Side-chain swaps in a minibinder against translation initiation factor IF-3

The target is translation initiation factor IF-3, with the sequence: MQIKKNRINKSITAKEVRLVDQNGNMVGVVAIEQALESAQNVDLDLVEIVPDLTPPVCKILDYSKQKYDAKKKASEAKKKQKILTIKEIKLGPNIGDHDYETKLRQARDFLRHGHRIKITMKFRGRELINTEIGLEKLERLIKDTEDIAKVELAPKQEGNQYFLALIAK

The starting binder has the sequence: SEFERMVREEVRRLVEEEGYNRRTLREQLEITIVLLDKYRHEGGERAEREYREYLVVFRVLDEFLEELEAQ

A model of the two together, with the target as the first chain:
């Protein structure tokens, strides 16, 4: 079984890290030496959990137990997340009714869960000659969701694309 | 990006209209870290998109926190 690896302890290359202690408290940005000492003081590991930030986020935890209850912890975090993410749904201008209904069900599901959605409609080649058929699909989507959503951004053409944004009521 | 602008507007709304402060923004930042960790390890196109989006959420939250703590 392949376990995803994090940089830990001295394998961490950053000079400064954003430190989360063993109790989940955000300590702030500290030098790597201070972070390593803090982990050693509680006999735990320093684990780089988000490398793609500057400074990277590191957490003091028992690396041998990291996988334990990760799914449950993530599920609880999703329930507490208050910053709603925008979900993108791509809708073709010539989409057939069956595929439209599939996209509509997806949109309604996101909206019922409180998400904001961005609809992107890309026109290719000769489709640019008659963009009205695409606009009709976007207006249909607005109507088909009006019971649970309102328009945040009306259909807007930018280059070869239309955009539409909906937000839950 | 348009996504980033919408995230900024939502965080501003939370602060200005719902009374979010340094404590509640820190709580949201901690939650975002848990979700970033999850999506980094999950793999697949959907998880990669969620990860990139939550990186934006993290940066916006961090910027608002920095501004509040500087006051």

All structures and changes in binding described here are computational predictions, unconfirmed by measurement.

Carrying L29M, the binder is predicted to be stronger than the starting design. Position 29 lies in its second helix and rests against the target's Met26 as either leucine or methionine. The neighbouring binder residue Glu30 gains a hydrogen bond to the Met26 backbone, while binder Phe3 leaves target Ile86. The more flexible methionine may let the helix settle better here. This mutant becomes the working design.

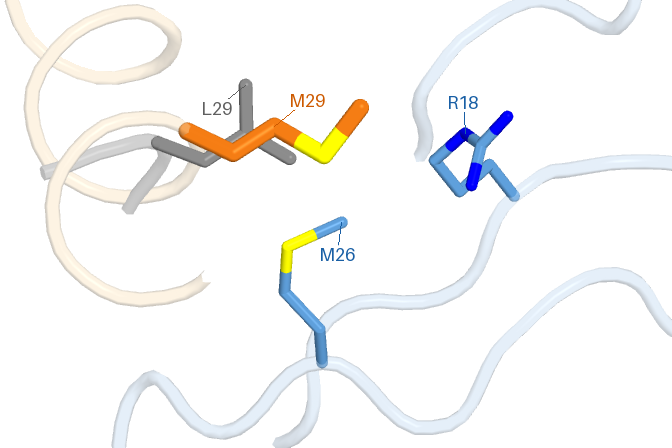
L29M beside target Arg18 and Met26, with the old side chain in gray, the new one in orange and target residues in blue. Each close-up shows one of several predicted models, with close polar atoms joined by dashes; the text counts only contacts that most of the models share.

In the event of D37N with Y39G, predicted affinity falls sharply, and no reliable bound structure emerges. In the working design, second-helix Asp37 lies against target Ile49, and Tyr39 grazes target Lys78. Removing a negative charge and putting glycine into a helix could each be costly, but the two effects cannot be separated. Neither swap is kept.

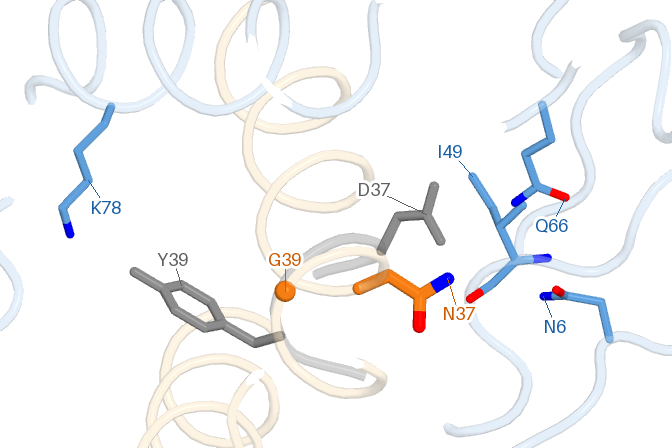
D37N and Y39G laid onto the earlier pose, with target Asn6, Ile49, Gln66 and Lys78.

When introduced into the second helix, L36S is predicted to impair binding. Serine still reaches the target's Val50, but it is small and polar and probably covers the valine less well than leucine. The binder also loses hydrogen bonds from Glu30 and Arg59 to the target backbone, and its Lys38 comes near the similarly charged target Lys78. Leu36 stays.

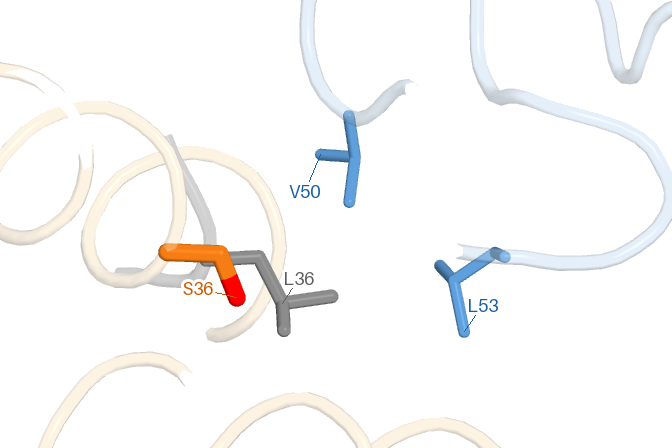
L36S with target Val50 and Leu53.

From what the model says, combining E30L, V34A, E53L and L61A likely diminishes binding greatly, leaving the binder without a dependable placement. In the working design, Glu30 bonds to the backbone of target Met26, Val34 sits against target Lys73 and Ala77, and third-helix Leu61 meets target Ile83. Binder Glu53 has no lasting partner. Losing a hydrogen-bonding group while shrinking hydrophobic side chains is a plausible cause, though no single swap can be blamed. The set is dropped.

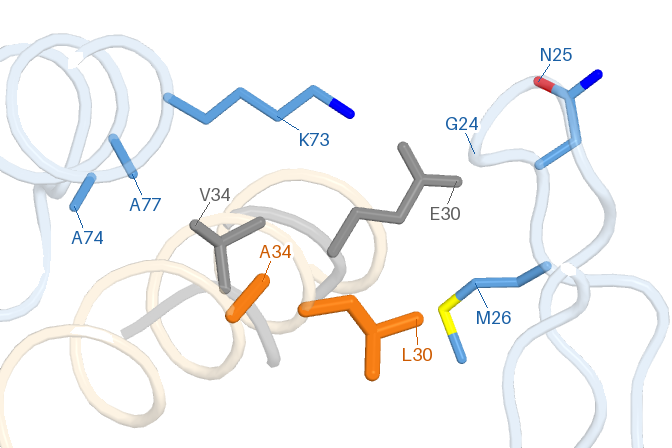
E30L and V34A laid onto the earlier pose, with target residues including Met26, Lys73 and Ala77.

The I33E mutant is set against the working design, and its predicted binding is far inferior. Ile33, in the second helix, nestles against target Met26 and Val57. Glutamate instead meets target Ile49 and forms a salt bridge with target Lys59, while the binder shifts and its Glu30 loses hold of Met26. The new salt bridge apparently cannot repay the loss of a close hydrophobic fit, and Ile33 is retained.

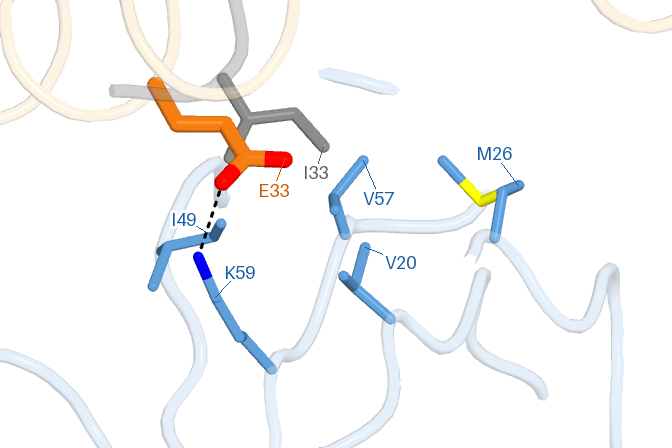
I33E with target Val20, Met26, Ile49, Val57 and Lys59.

Carrying L61R, the design is expected to be a much weaker binder, and the model cannot place it with confidence. Binder Leu61 offers a hydrophobic surface to target Ile83, which lies in a lysine-rich stretch. A long, positive arginine presumably suits neither the isoleucine nor its surroundings. The swap is discarded.

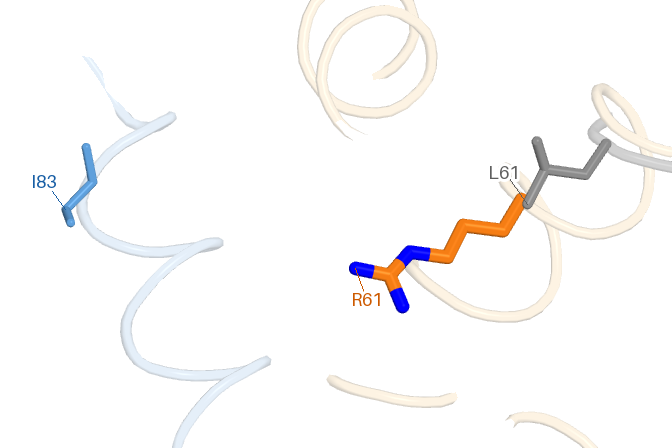
L61R beside target Ile83.

With E30F, V34L, Y39F and D62E together, affinity is predicted to decrease steeply. Binder Phe30 lies on target Val20 and Gly24, giving up glutamate's bond to the Met26 backbone. Binder Leu34 keeps target Ala77 but not Lys73, and Phe39 loses tyrosine's light touch on target Lys78. In the third helix, Glu62 preserves the salt bridge that aspartate makes with target Arg18. The larger hydrophobic residues may fit poorly, but the damage cannot be apportioned. The working design is unchanged.

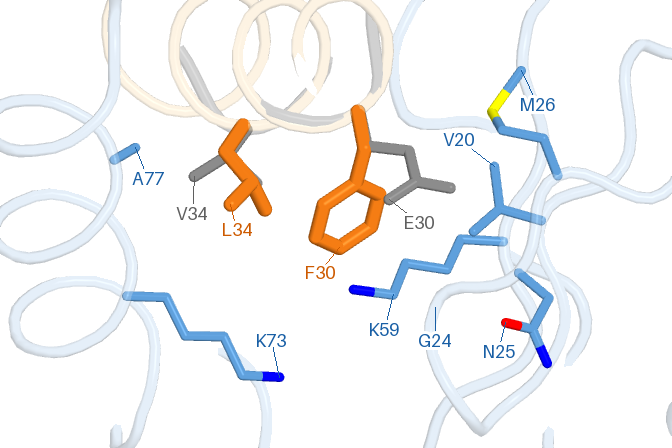
E30F and V34L with target residues including Val20, Gly24, Met26, Lys73 and Ala77.

Introduced into the first helix, L14Q improves modelled binding. Leucine leans on target Ile83, whereas glutamine hydrogen-bonds to the backbone of the adjacent Lys82. Other binder residues already cover Ile83, so a polar group that engages the loop's backbone may be worth more than additional hydrophobic contact. The swap enters the working design.

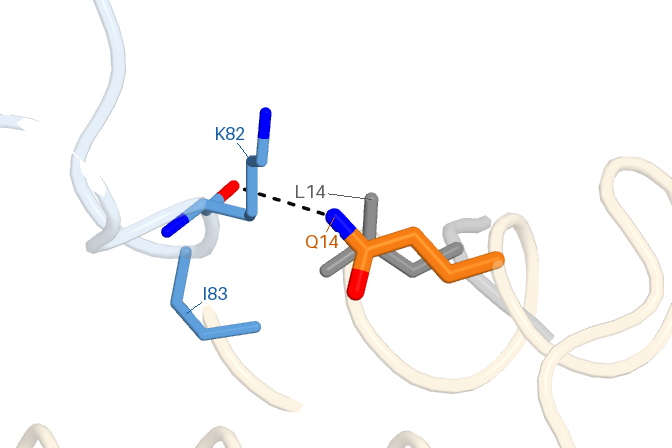
L14Q with target Lys82 and Ile83.

According to the model, E50K likely has little effect on binding. Neither glutamate nor lysine at this third-helix position holds a persistent contact with the target, which may explain why the charge reversal is tolerated. Binder Tyr39 loses a hydrogen bond to target Lys78 at no evident cost. The mutant is not adopted.

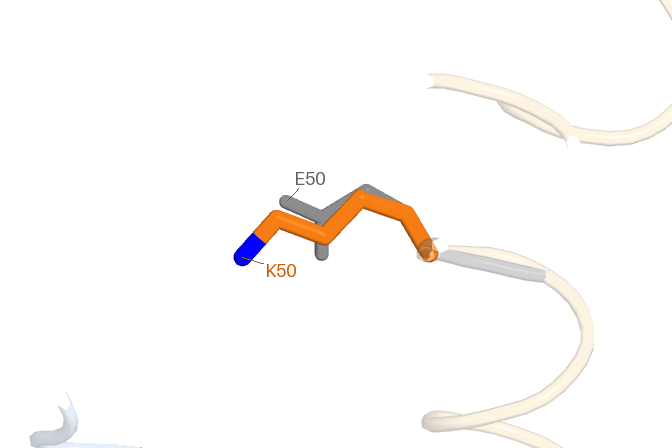
E50K, with the old binder laid onto the new pose and no target residue near enough to draw.

The mutant combining F3W, I33F, K38R and E53D is compared with the working design, and its predicted binding is much poorer, with no trustworthy complex. Before the swaps, binder Phe3 touches target Leu84, Ile33 fits among target Met26, Ile49 and Val57, and Lys38 lies on target Ala74, while Glu53 is unengaged. Three contacting side chains grow at once, so crowding is possible, although its source is unresolved. None is carried forward.

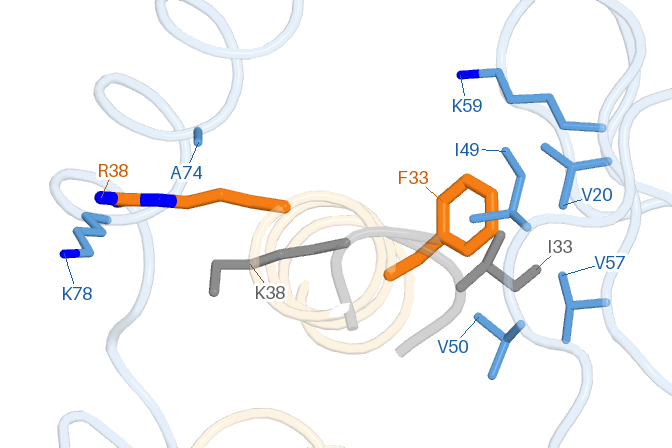
I33F and K38R with target residues including Ile49, Val57 and Ala74.

Carrying I31K, the binder is predicted to be weaker than the working design. Ile31, in the second helix, lies across Ala77, Lys80 and Gln81 of the target. Lysine adds a hydrogen bond to the Lys80 backbone but abandons Ala77, and binder Phe3 and Tyr54 lose their contacts with target Leu84 and Gln81, respectively. A compact hydrophobic residue seems to suit this lysine-rich helix better than another positive charge. Ile31 remains.

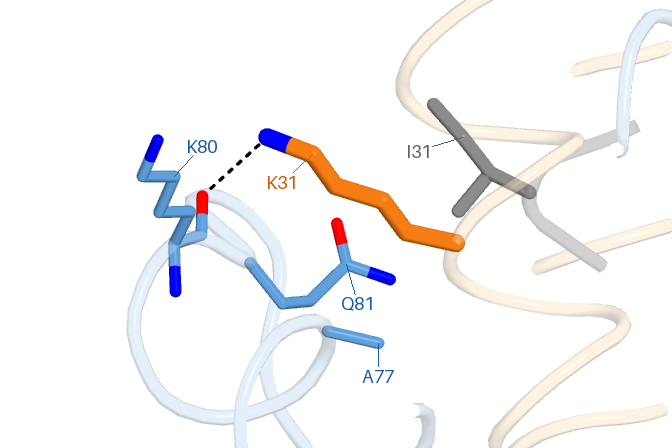
I31K with target Ala77, Lys80 and Gln81.

In the event of E2Q, affinity is expected to stay put. This position at the start of the binder's first helix makes no sustained target contact in either form, so its charge appears to matter little. The working design stands.

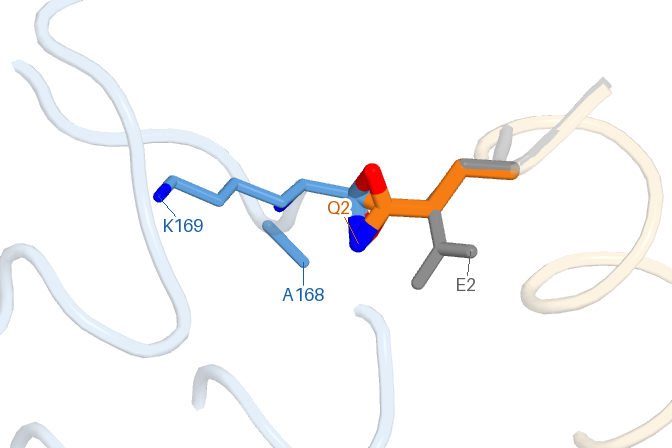
E2Q, with the old binder laid onto the new pose, near target Ala168 and Lys169.

When introduced together, I31K and D62E are predicted to impair binding severely. Binder Lys31 again bonds to the backbone of target Lys80, and Glu62 keeps the salt bridge to target Arg18. However, the binder moves, and its Gln14 and Gln28 lose backbone bonds to target Lys82 and Lys80, respectively. Since I31K alone does less harm, the longer acid at position 62 seems to add to the loss, perhaps by holding Arg18 at a different spacing. The pair is rejected.

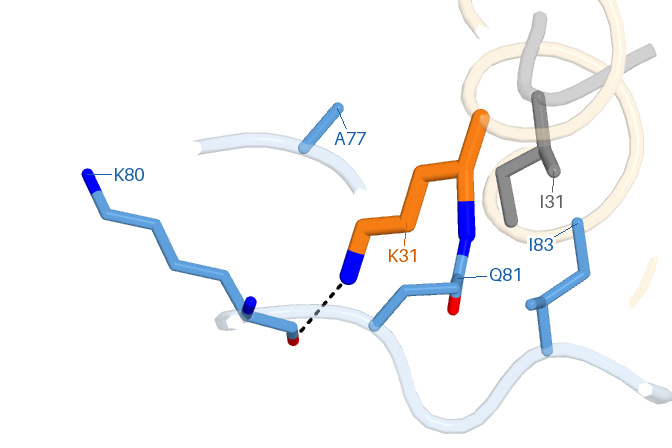
I31K in the double mutant, with target Ala77, Lys80, Gln81 and Ile83.

From what the model says, the combination of E2Q, E10N, K38A and E50K likely enhances binding. In the first helix, Glu10 only brushes target Lys82 and Ile83, whereas Asn10 hydrogen-bonds to both the Ile83 backbone and target Arg116. Binder Ala38 keeps the contact with target Ala74 while shedding a positive charge near the target's lysines. Binder Gln2 skims target Leu153, and Lys50 remains free. E2Q and E50K are each neutral alone, which points to E10N, K38A or both without distinguishing them. All four join the working design.

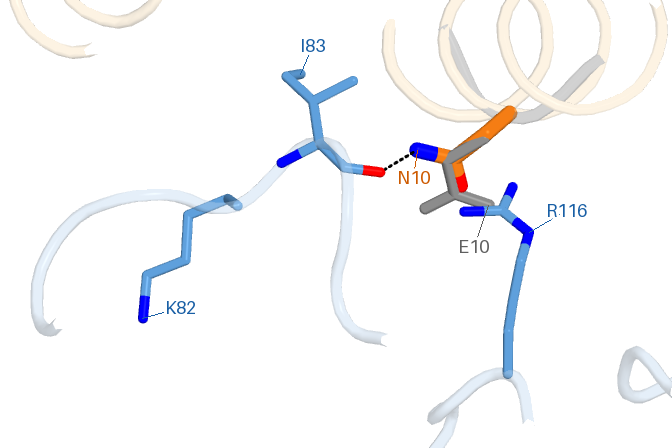
E10N, with the old binder laid onto the new pose, beside target Lys82, Ile83 and Arg116.

The H41R mutant is set against the working design, and its predicted binding is about the same. His41, late in the second helix, hydrogen-bonds to target Asn6 and the Lys4 backbone. Arginine gives these up for faint contacts with target Gln66, Lys67 and Ala70, and binder Arg40 loses its bond to the backbone of target Lys5. These bonds near the target's N-terminus therefore seem to contribute little. His41 is kept.

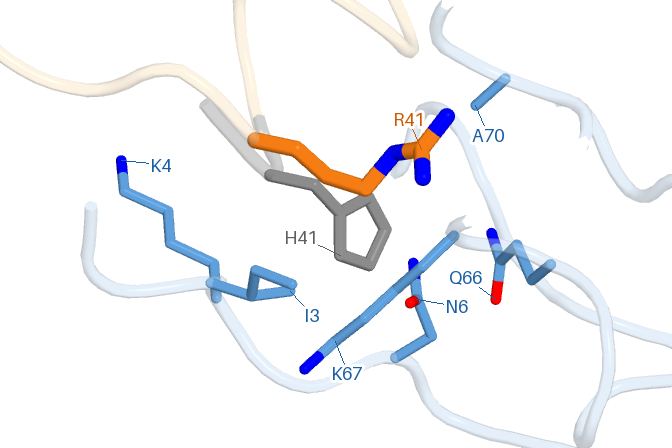
H41R with target residues including Lys4, Asn6, Gln66, Lys67 and Ala70.

Carrying Q28Y, A38F, Y39H and E45N, the design is predicted to be a far weaker binder. Gln28, in the second helix, bonds to the backbone at target Lys80 and Lys82, while tyrosine retains only the contact with Ile83. Binder Phe38 extends from target Ala74 to Ala70, His39 grazes target Lys78 as tyrosine does, and position 45 stays clear of the target. The binder shifts, and its Gln14 also releases Lys82. The lost backbone bonds are a likely cause, though the bulk of Phe38 may contribute. The mutant is set aside.

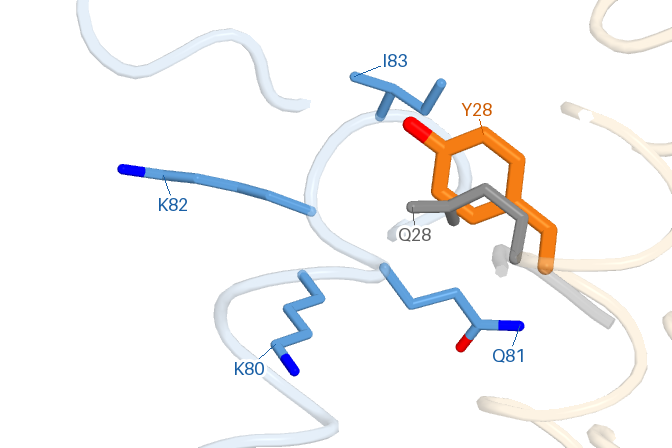
Q28Y with target Lys80, Gln81, Lys82 and Ile83.

With I33M, affinity is expected to decrease. Binder Met33 reaches target Val20 but gives up isoleucine's contacts with Met26 and Val57. The binder is displaced, and its Arg26 and Glu30 lose their contacts with target Met26. Hydrophobicity alone seems insufficient here, and isoleucine's branched shape may be what holds the helix in place. The swap is not kept.

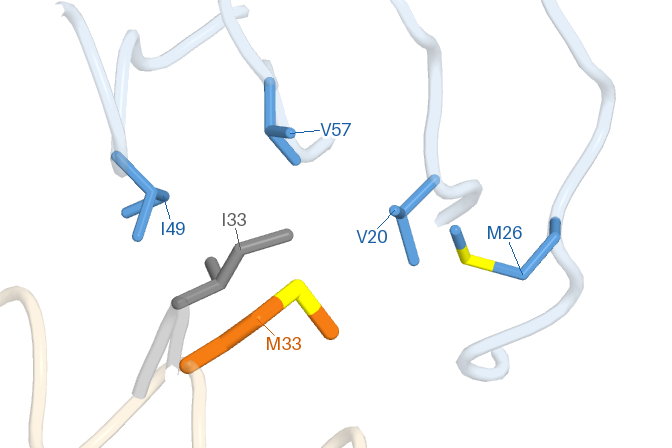
I33M with target Val20, Met26, Ile49 and Val57.

When introduced as a group, Q14E, L35I, D37Q and L55H greatly impair modelled binding, and no credible pose is found. In the working design, Gln14 bonds to the backbone of target Lys82, Leu35 lies on target Ala77 and Gln81, Asp37 meets target Ile49, and third-helix Leu55 rests on target Asp52 and Leu53. Glutamate lacks glutamine's hydrogen-bond donor, position 37 again loses its charge, and both leucine contacts are altered. Any of these could be responsible, and all are discarded.

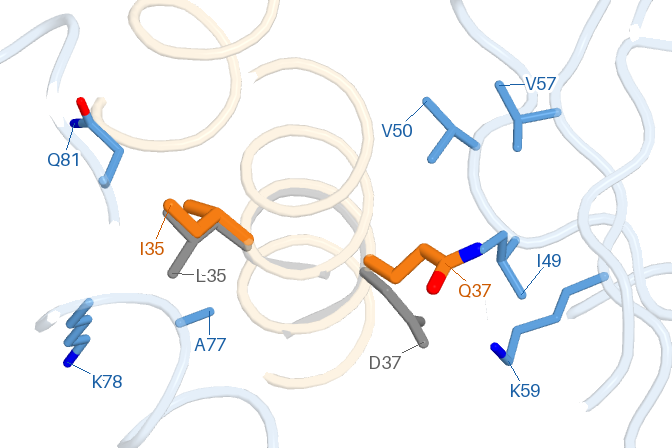
L35I and D37Q laid onto the earlier pose, with target residues including Ile49, Lys59, Ala77 and Gln81.

From what the model says, D37E with R40P likely enhances binding. Binder Glu37 keeps aspartate's contact with target Ile49 and reaches farther, touching Ala70, forming a salt bridge with Lys59 and hydrogen-bonding to Gln66. Binder Pro40 only brushes target Lys4, surrendering arginine's contact with Pro51 and its bond to the Lys5 backbone. The longer acid is the more plausible source of the gain, although neither swap is tested alone. Both are carried forward.

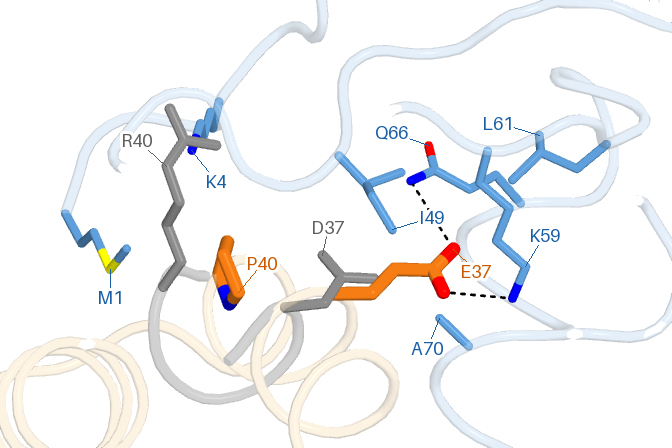
D37E and R40P with target residues including Lys4, Ile49, Lys59, Gln66 and Ala70.

This mutant is the best design overall and is predicted to bind far better than the starting design, with a confidently modelled interface. It carries E2Q, E10N, L14Q, L29M, D37E, K38A, R40P and E50K.

Its sequence is: SQFERMVRENVRRQVEEEGYNRRTLREQMEITIVLLEAYPHEGGERAERKYREYLVVFRVLDEFLEELEAQ

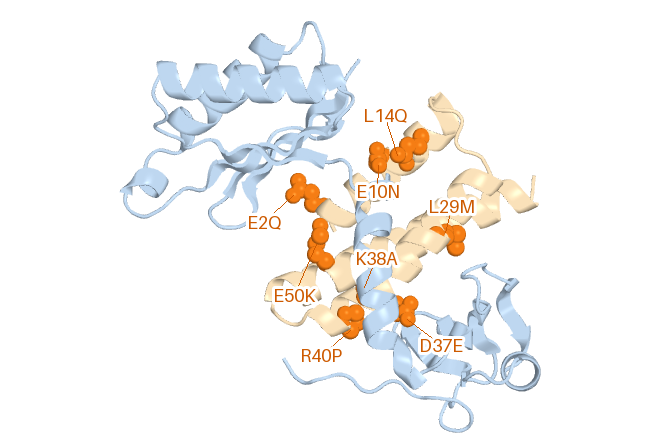
The final complex, with the target in pale blue, the binder in pale orange and side chains that differ from the start as orange spheres.

The predictions favor a binder whose second helix presents a closely fitted hydrophobic face: Met29 on target Met26, Ile33 among target Val20, Met26 and Val57, Leu36 on target Val50, and Ile31, Val34 and Leu35 around target Ala77. The third helix should supply Leu61 against target Ile83, with Leu55 and Phe58 covering target Leu53. Around this core, the favored designs use neutral amides at binder positions 10, 14 and 28 to bond with the target backbone from Lys80 to Ile83. They also place Glu37 by target Lys59, Asp62 by target Arg18 and Glu30 by the Met26 backbone. Support for several of these choices comes only from contacts or combined swaps.

Binder positions 2, 41 and 50 appear tolerant of the swaps tried. The predictions disfavor charge at positions 31, 33 and 61, a small polar residue at 36, and even methionine at 33. A new salt bridge or hydrogen bond does not appear to be worth the loss of a well-fitted hydrophobic contact in the core.